Side-chain swaps in a minibinder against Mini-ribonuclease 3

How can a small protein cover a nonpolar patch while satisfying the charges, the histidine and the exposed backbone around it? That is the problem posed by this site on Mini-ribonuclease 3 from a Bacillota bacterium.

Target sequence: MEQMEFLDANAAALLPIQHLAWIGDAVYELYSRQRLVVAGDTQPGKHAHRVSAAFTCAGGQAAAVARLGDFFSQQELDLLRRGRNAKGLPRNSAEYCQATGLEVVVGWLWLSSQHSRLEQLLQQSFDEGEG

Starting binder, 66 residues in three helices: NLYDEIEDLLVELAKYPSKSFFPLERKFMIMERTGSASEEEKEELKRQVEQALAEAKAKAAARAAQ

Co-folded model of the target and the binder:
């Protein structure tokens, strides 16, 4: 497999919001599954899928945004807002809009190789004391 | 059966931040894998997950009230 390429932070921030959220969704899911394997000894299958979906659902991600609060940097807050306001989102679902905002931030951090910040944010998003 | 009930409760608990989730998840995984848990042991795990869920919901409600 060829080496994965990354962008500088400014270039990543210029990507379409949908690209950022799409990557962020995958990164959030990967981290969720990693937690289940490492901390839960969880076997792949129906149960693992159901628990991971609960960790990563729009309601869970929206709750994570609320818990993070002032943890976000100014640039992350700008991305969160852009994600919440993305065209095509259901206008009457604040949870879905907040979840999209979080995924945009996560996608940006991943694509711009901000691995230490990404880990901190994901740990806070899940709010588990066993880091 | 009791494992289905415990699974449903763990899925619901996963929606909240909880320090209890992974210890309870590991216990559930071990019980299922070994197949040796008594009905009393399964009911005790169910009670533990129910308690963790109630605590997580109470903490979430308290945070929302701030």
């Amino acid at each position: 497999m060829e080496q994965m390429e990354f962008l500088d932070a400014n270039a990543a921030a210029l990507l379409p919001i949908q690209h950022l959220a799409w990557i962020g969704d995958a990164v959030y899911e990967l981290y969720s599954r990693q937690r289940l394997v490492v901390a839960g000894d969880t076997q792949p299958g129906k149960h693992a899928h159901r628990v991971s979906a609960a960790f990563t659902c729009a309601g869970g991600q929206a709750a994570a945004v609320a818990r993070l609060g002032d943890f976000f940097s100014q640039q992350e807050l700008d991305l969160l807002r852009r994600g919440r306001n993305a065209k095509g989102l259901p206008r009457n679902s604040a949870e879905y809009c907040q979840a999209t905002g979080l995924e945009v931030v996560v996608g940006w951090l991943w694509l711009s190789s901000q691995h230490s910040r990404l880990e901190q944010l994901l740990q806070q998003s899940f709010d588990e004391g066993e880091g | 059966n009791l494992y289905d009930e415990i699974e449903d409760l763990l899925v619901e608990l996963a929606k909240y931040p909880s320090k209890s989730f992974f210890p309870l998840e590991r216990k559930f995984m071990i019980m299922e894998r070994t197949g040796s848990a008594s009905e009393e042991e399964k009911e005790e795990l169910k009670r533990q997950v129910e308690q963790a869920l109630a605590e997580a919901k109470a903490k979430a409600a308290a945070r929302a009230a701030q």

All structures and outcomes here are computed predictions, not laboratory measurements. Each trial makes swaps in the running best binder and is compared with it.

Trial 1. Problem: Does predicted binding get worse or better with E to S at position 7 and A to E at position 58? Solution: Better. In helix 1, the binder gives up a salt bridge to target R50, but the short serine hydrogen-bonds to target H47, which may suit this spot more. Position 58 has no steady target contact before or after, though neither swap is tested alone. Both carry forward.

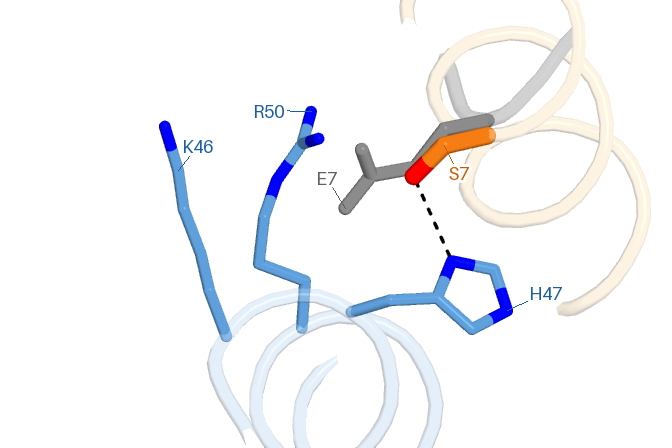
E to S at position 7, old side chain gray and new orange, with target K46, H47 and R50 in blue. Here and below, any dashes link polar atoms that lie close in one sampled model; a bond that most other predictions lack is treated as absent in the text.

Trial 2. Problem: Is the variant with S to Q at position 7 and F to T at position 22 predicted to bind worse than the running best? Solution: Yes, far worse, with no reliable placement on the target. Binder F22, in helix 2, ordinarily touches target R35, L36, A39, G40 and F55. Threonine is probably too small to span them, and glutamine may overshoot serine's hydrogen bond.

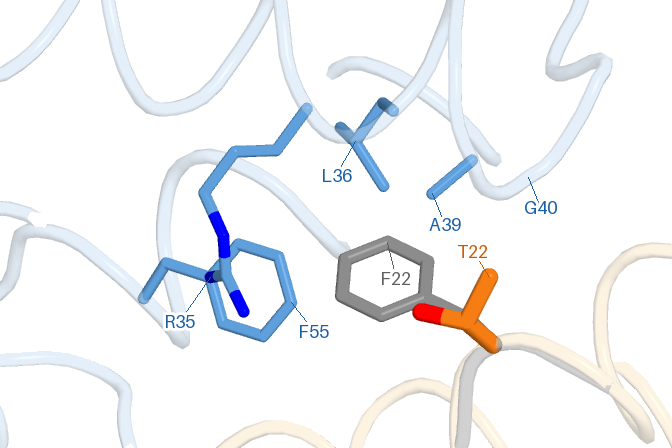
F to T at position 22, overlaid on the earlier pose, with target R35, L36, A39 and F55.

Trial 3. Problem: Do R to W at position 26 and R to Q at position 33 hurt predicted binding? Solution: Yes, badly, and no convincing complex forms. These helix 2 arginines supply, respectively, a hydrogen bond to the backbone of target A39 and a salt bridge to target D41. Neutral replacements plausibly loosen this polar edge.

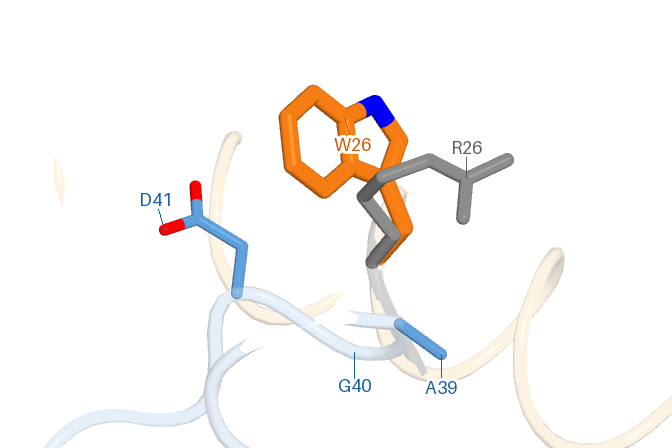
R to W at position 26, overlaid on the earlier pose, with target A39, G40 and D41.

Trial 4. Problem: How does the variant with A to V at position 14 and F to M at position 21 fare in the prediction? Solution: Far worse, with its placement uncertain. Binder A14 and F21 both meet target F55, and F21 also reaches target L36 and V51. Branched valine may crowd this patch, while methionine lacks a flat ring to cover it.

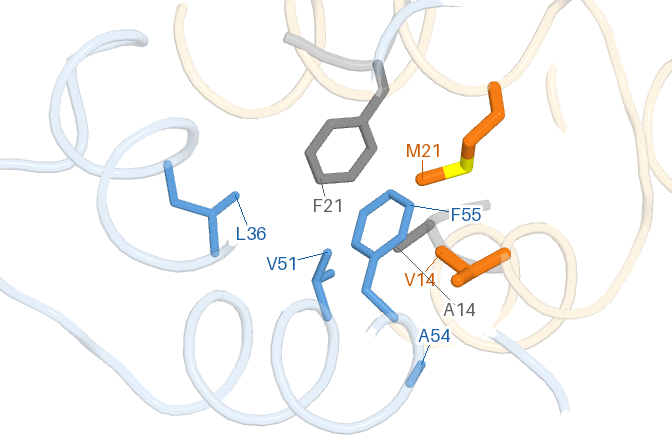
A to V at position 14 and F to M at position 21, with target L36, V51 and F55.

Trial 5. Problem: Is binding expected to get worse or better with A to D at position 14 and M to L at position 29? Solution: Much worse, and no dependable pose emerges. Aspartate would put a charge against target F55. Leucine may fail to follow the flexible methionine along target D41, T42, Q43 and H47.

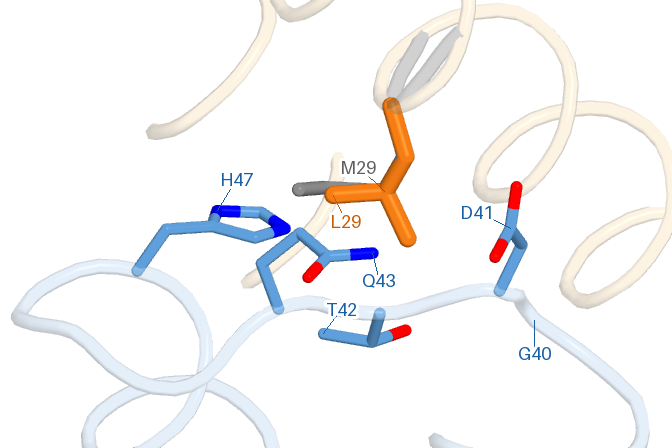
M to L at position 29, overlaid on the earlier pose, with target D41, T42, Q43 and H47.

Trial 6. Problem: Is modelled binding worse with F to A at position 21 and E to Q at position 25? Solution: Yes, far worse, without a trustworthy pose. Alanine removes a ring from the nonpolar patch. Binder E25, in helix 2, hydrogen-bonds to target T42 and H47, and neutral glutamine may hold them less well. Either swap could be responsible.

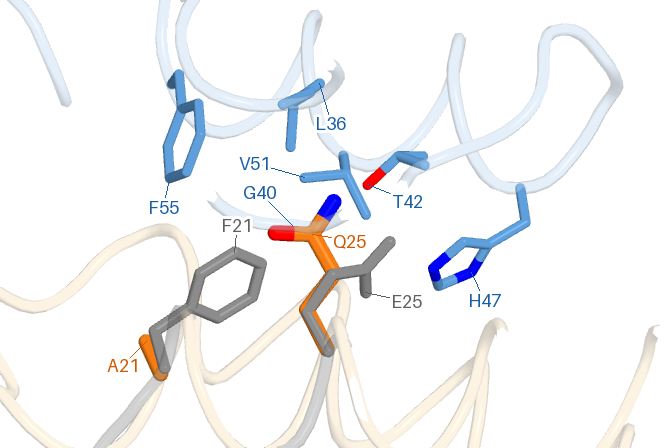
F to A at position 21 and E to Q at position 25, overlaid on the earlier pose, with target T42, H47, V51 and F55.

Trial 7. Problem: Do F to E at position 22 and K to R at position 59 hurt predicted binding? Solution: Yes, severely, and the binder cannot be placed with confidence. Binder K59, in helix 3, has no steady target contact to lose, so the likelier cause is a carboxylate replacing the ring beside target L36 and F55.

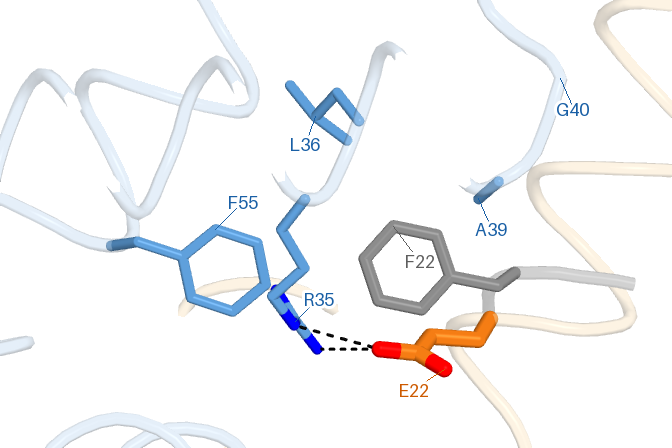
F to E at position 22, with target R35, L36, A39 and F55.

Trial 8. Problem: How does the variant with P to R at position 17 and F to E at position 22 fare? Solution: It is predicted to fare worse. Binder E22 forms a salt bridge with target R35 but loses L36, G40 and F55. From the binder's loop, R17 hydrogen-bonds to target Y28 and the backbone of F55 and S125, yet sits near the like charge of target R67. The new polar contacts apparently do not repay the lost aromatic packing.

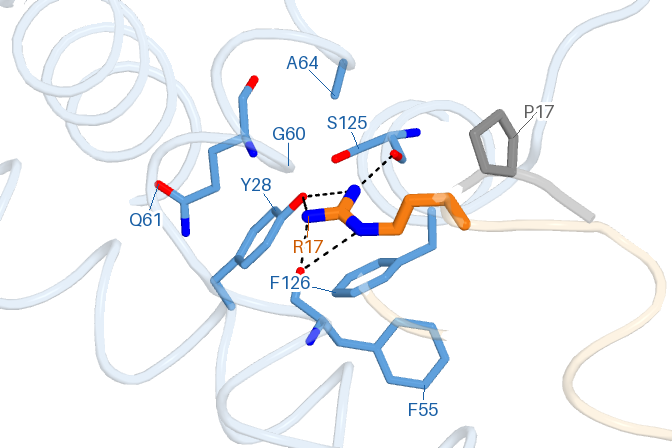
P to R at position 17, with target Y28, F55, S125 and F126.

Trial 9. Problem: Does predicted binding get worse or better with K to L at position 15 and K to R at position 59? Solution: Better. Leucine, in helix 1, keeps lysine's contact with target A54 and may be a closer match for that nonpolar residue. Binder R59 now reaches target G131, and binder R26 settles against target A39. The credit cannot be divided, and both swaps enter the running best.

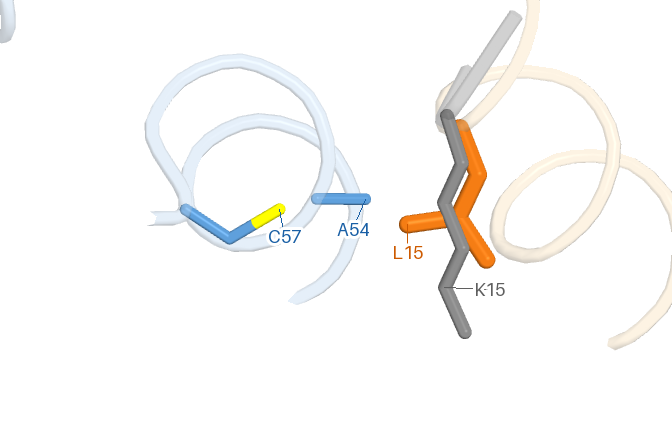
K to L at position 15, with target A54 and C57.

Trial 10. Problem: Is the variant with L to V at position 15 and E to R at position 25 expected to bind worse than the running best? Solution: Yes, far worse, with no credible docking. Arginine reverses the charge facing target T42 and H47 and cannot accept hydrogen bonds as glutamate does. The shorter valine may also fall short of target A54.

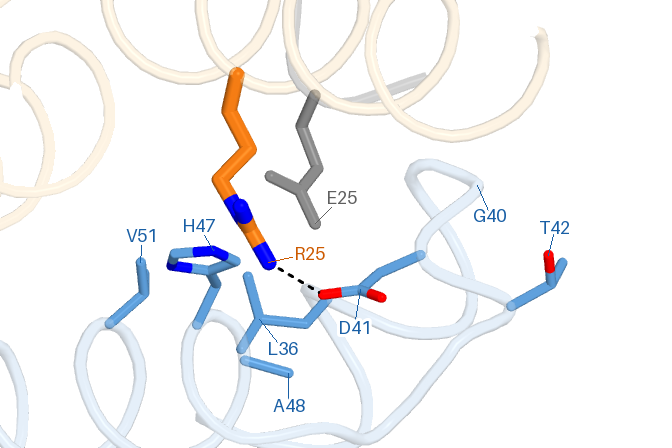
E to R at position 25, with target D41, T42 and H47.

Trial 11. Problem: Do L to F at position 10 and R to M at position 59 hurt binding? Solution: No, predicted binding is essentially unchanged. Phenylalanine, in helix 1, rests against target H47 as leucine does. Position 59 loses target G131 and binder F21 loses target L36, so these losses seem either small or offset. The swaps are not kept.

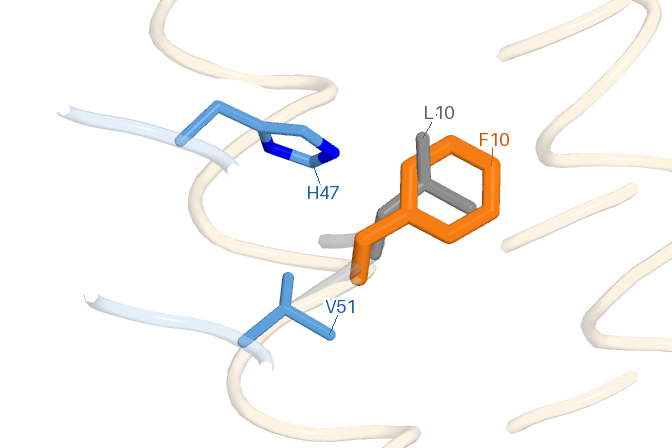
L to F at position 10, with target H47 and V51.

Trial 12. Problem: How does the variant with A to W at position 14 and F to W at position 22 fare in the prediction? Solution: Far worse, and its pose is unresolved. Both original residues lie against target F55, where there is probably too little room for two tryptophans.

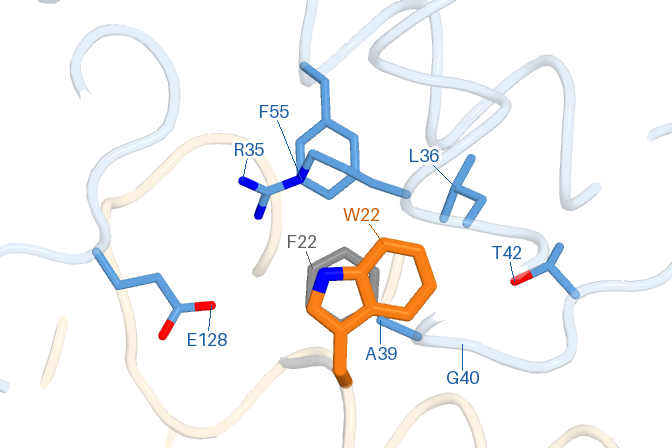
F to W at position 22, overlaid on the earlier pose, with target R35, L36, A39 and F55.

Trial 13. Problem: Does modelled binding get worse or better with L to S at position 15 and F to W at position 22? Solution: Much worse. Tryptophan keeps most of phenylalanine's contacts and adds a hydrogen bond to the backbone of target F126. However, serine only grazes target A54 and A63, and binder P17, F21 and M29 lose target E128, L36 and Q43, respectively. The larger ring may disturb its neighbours while serine thins the nonpolar cover.

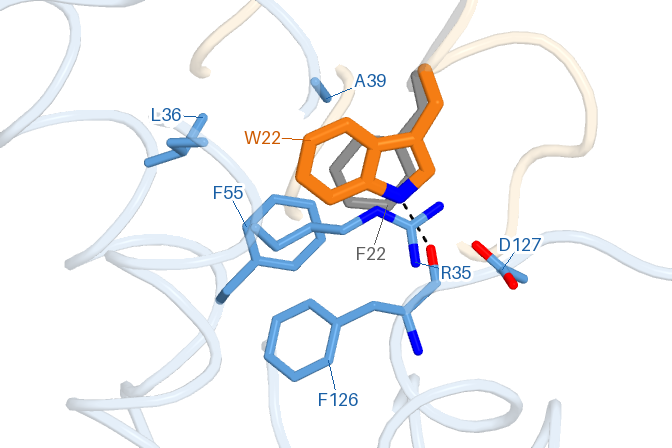
F to W at position 22, the old binder overlaid on the new pose, with target L36, F55 and F126.

Trial 14. Problem: Is predicted binding worse with L to Y at position 10 and R to M at position 33? Solution: Yes, far worse, with no well-defined complex. Methionine cannot make the salt bridge to target D41. A ring beside target H47 appears tolerable in trial 11, so suspicion falls on the lost charge or on tyrosine's hydroxyl.

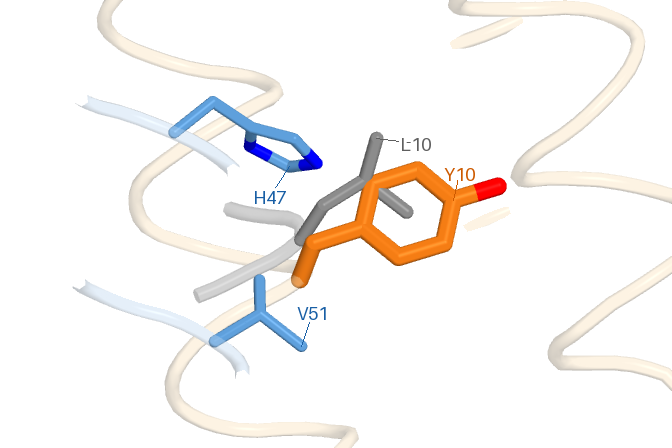
L to Y at position 10, with target H47 and V51.

Trial 15. Problem: Do L to F at position 10 and A to E at position 14 hurt predicted binding? Solution: Yes, greatly, leaving the binder's placement in doubt. Since F10 also appears in the comparable variant of trial 11, glutamate is the likelier cause. It would bring both bulk and charge against target F55.

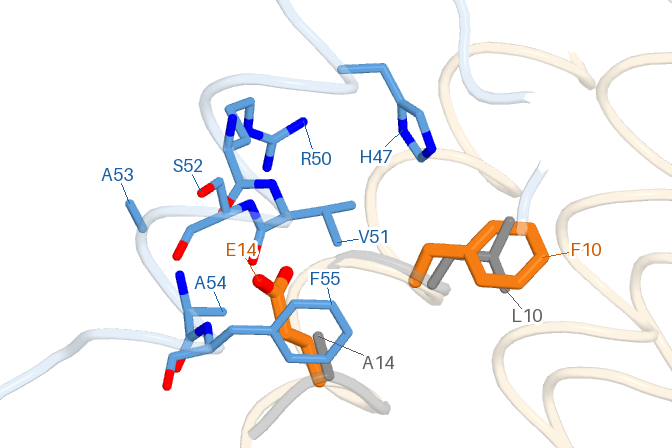
L to F at position 10 and A to E at position 14, overlaid on the earlier pose, with target H47, V51 and F55.

Trial 16. Problem: How does the variant with S to A at position 7 and R to K at position 59 fare? Solution: It is predicted to fare far worse, with no reliable pose. Alanine lacks the hydroxyl that bonds to target H47, and lysine may lose target G131. Earlier designs dock with K59, which points toward the serine, though these contacts hardly explain so large a drop.

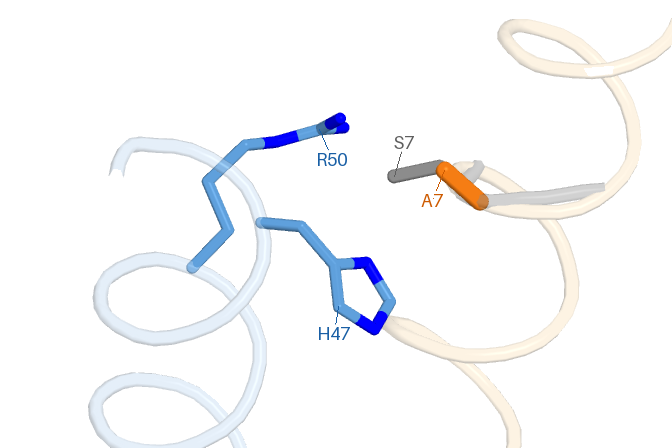
S to A at position 7, overlaid on the earlier pose, with target H47 and R50.

Trial 17. Problem: Is binding expected to get worse or better with E to Y at position 25 and R to E at position 63? Solution: Much worse. Tyrosine hydrogen-bonds to target D41 in place of T42 and H47, and the binder shifts, perhaps to fit the ring. Binder E32 picks up target H47, but binder S7 and L10 no longer pack against it. Position 63, in helix 3, loses only a glancing touch on target G129 and E130.

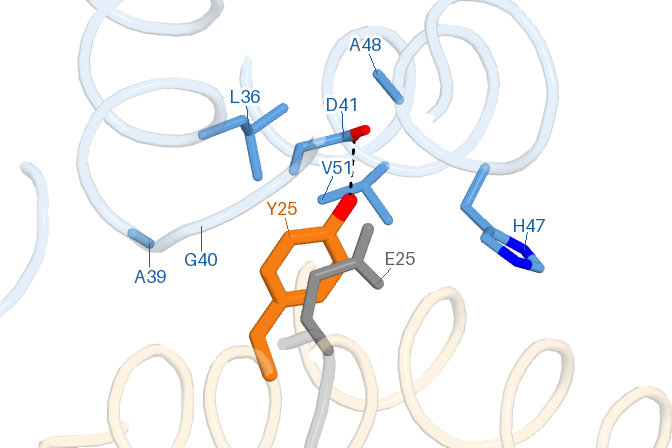
E to Y at position 25, with target L36, D41 and H47.

Trial 18. Problem: Is the variant with P to L at position 17 and E to Y at position 25 predicted to bind worse than the running best? Solution: Yes, far worse. Leucine finds target F55, A63 and A64, but tyrosine again bonds to target D41 and the binder moves. Binder S7 and L10 lose their packing against target H47, and binder F22 loses target G40. The repeated pattern implicates the tyrosine.

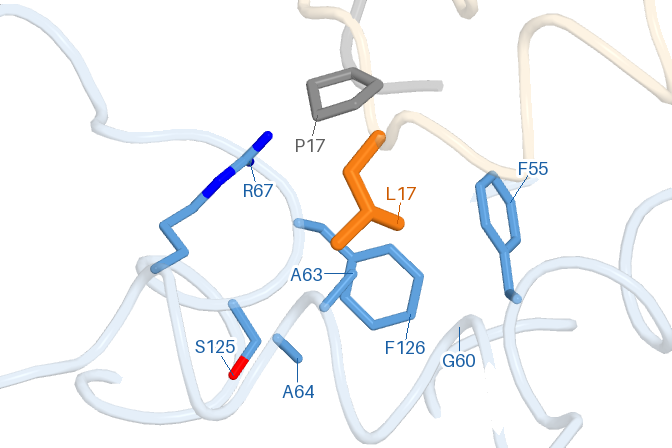
P to L at position 17, with target F55, A63, A64 and R67.

The best design overall is that of trial 9. It carries E to S at position 7, K to L at position 15, A to E at position 58 and K to R at position 59. It ranks far above the start, and its interface is predicted with confidence.

Final sequence: NLYDEISDLLVELALYPSKSFFPLERKFMIMERTGSASEEEKEELKRQVEQALAEAKERAAARAAQ

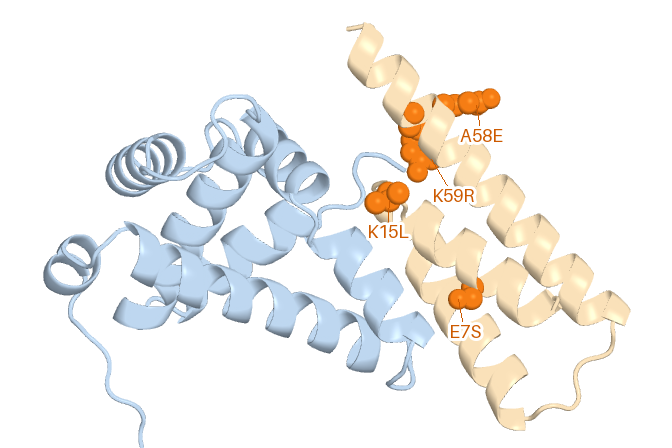
The final complex, target pale blue and binder pale orange, with side chains that differ from the start as orange spheres.

What does this target want from a binder? Because the swaps come in pairs, each preference is an inference. On the nonpolar patch formed by target L36, V51, A54 and F55, the predictions favor phenylalanines at binder positions 21 and 22, a small alanine at 14 and leucine at 15. Around target H47, they favor glutamate at 25 and serine at 7 for hydrogen bonding, with leucine or phenylalanine at 10. Along target A39 to Q43, they favor keeping arginines at 26 and 33 and methionine at 29. Helix 3 touches the target only lightly.

The predictions disfavor charge or added bulk at position 14, loss of the ring at 21 or 22, tryptophan at 22, replacement of the glutamate at 25 and loss of the positive charge at 33. They also disfavor new contacts gained at the cost of the existing fit around target H47 and the nonpolar patch.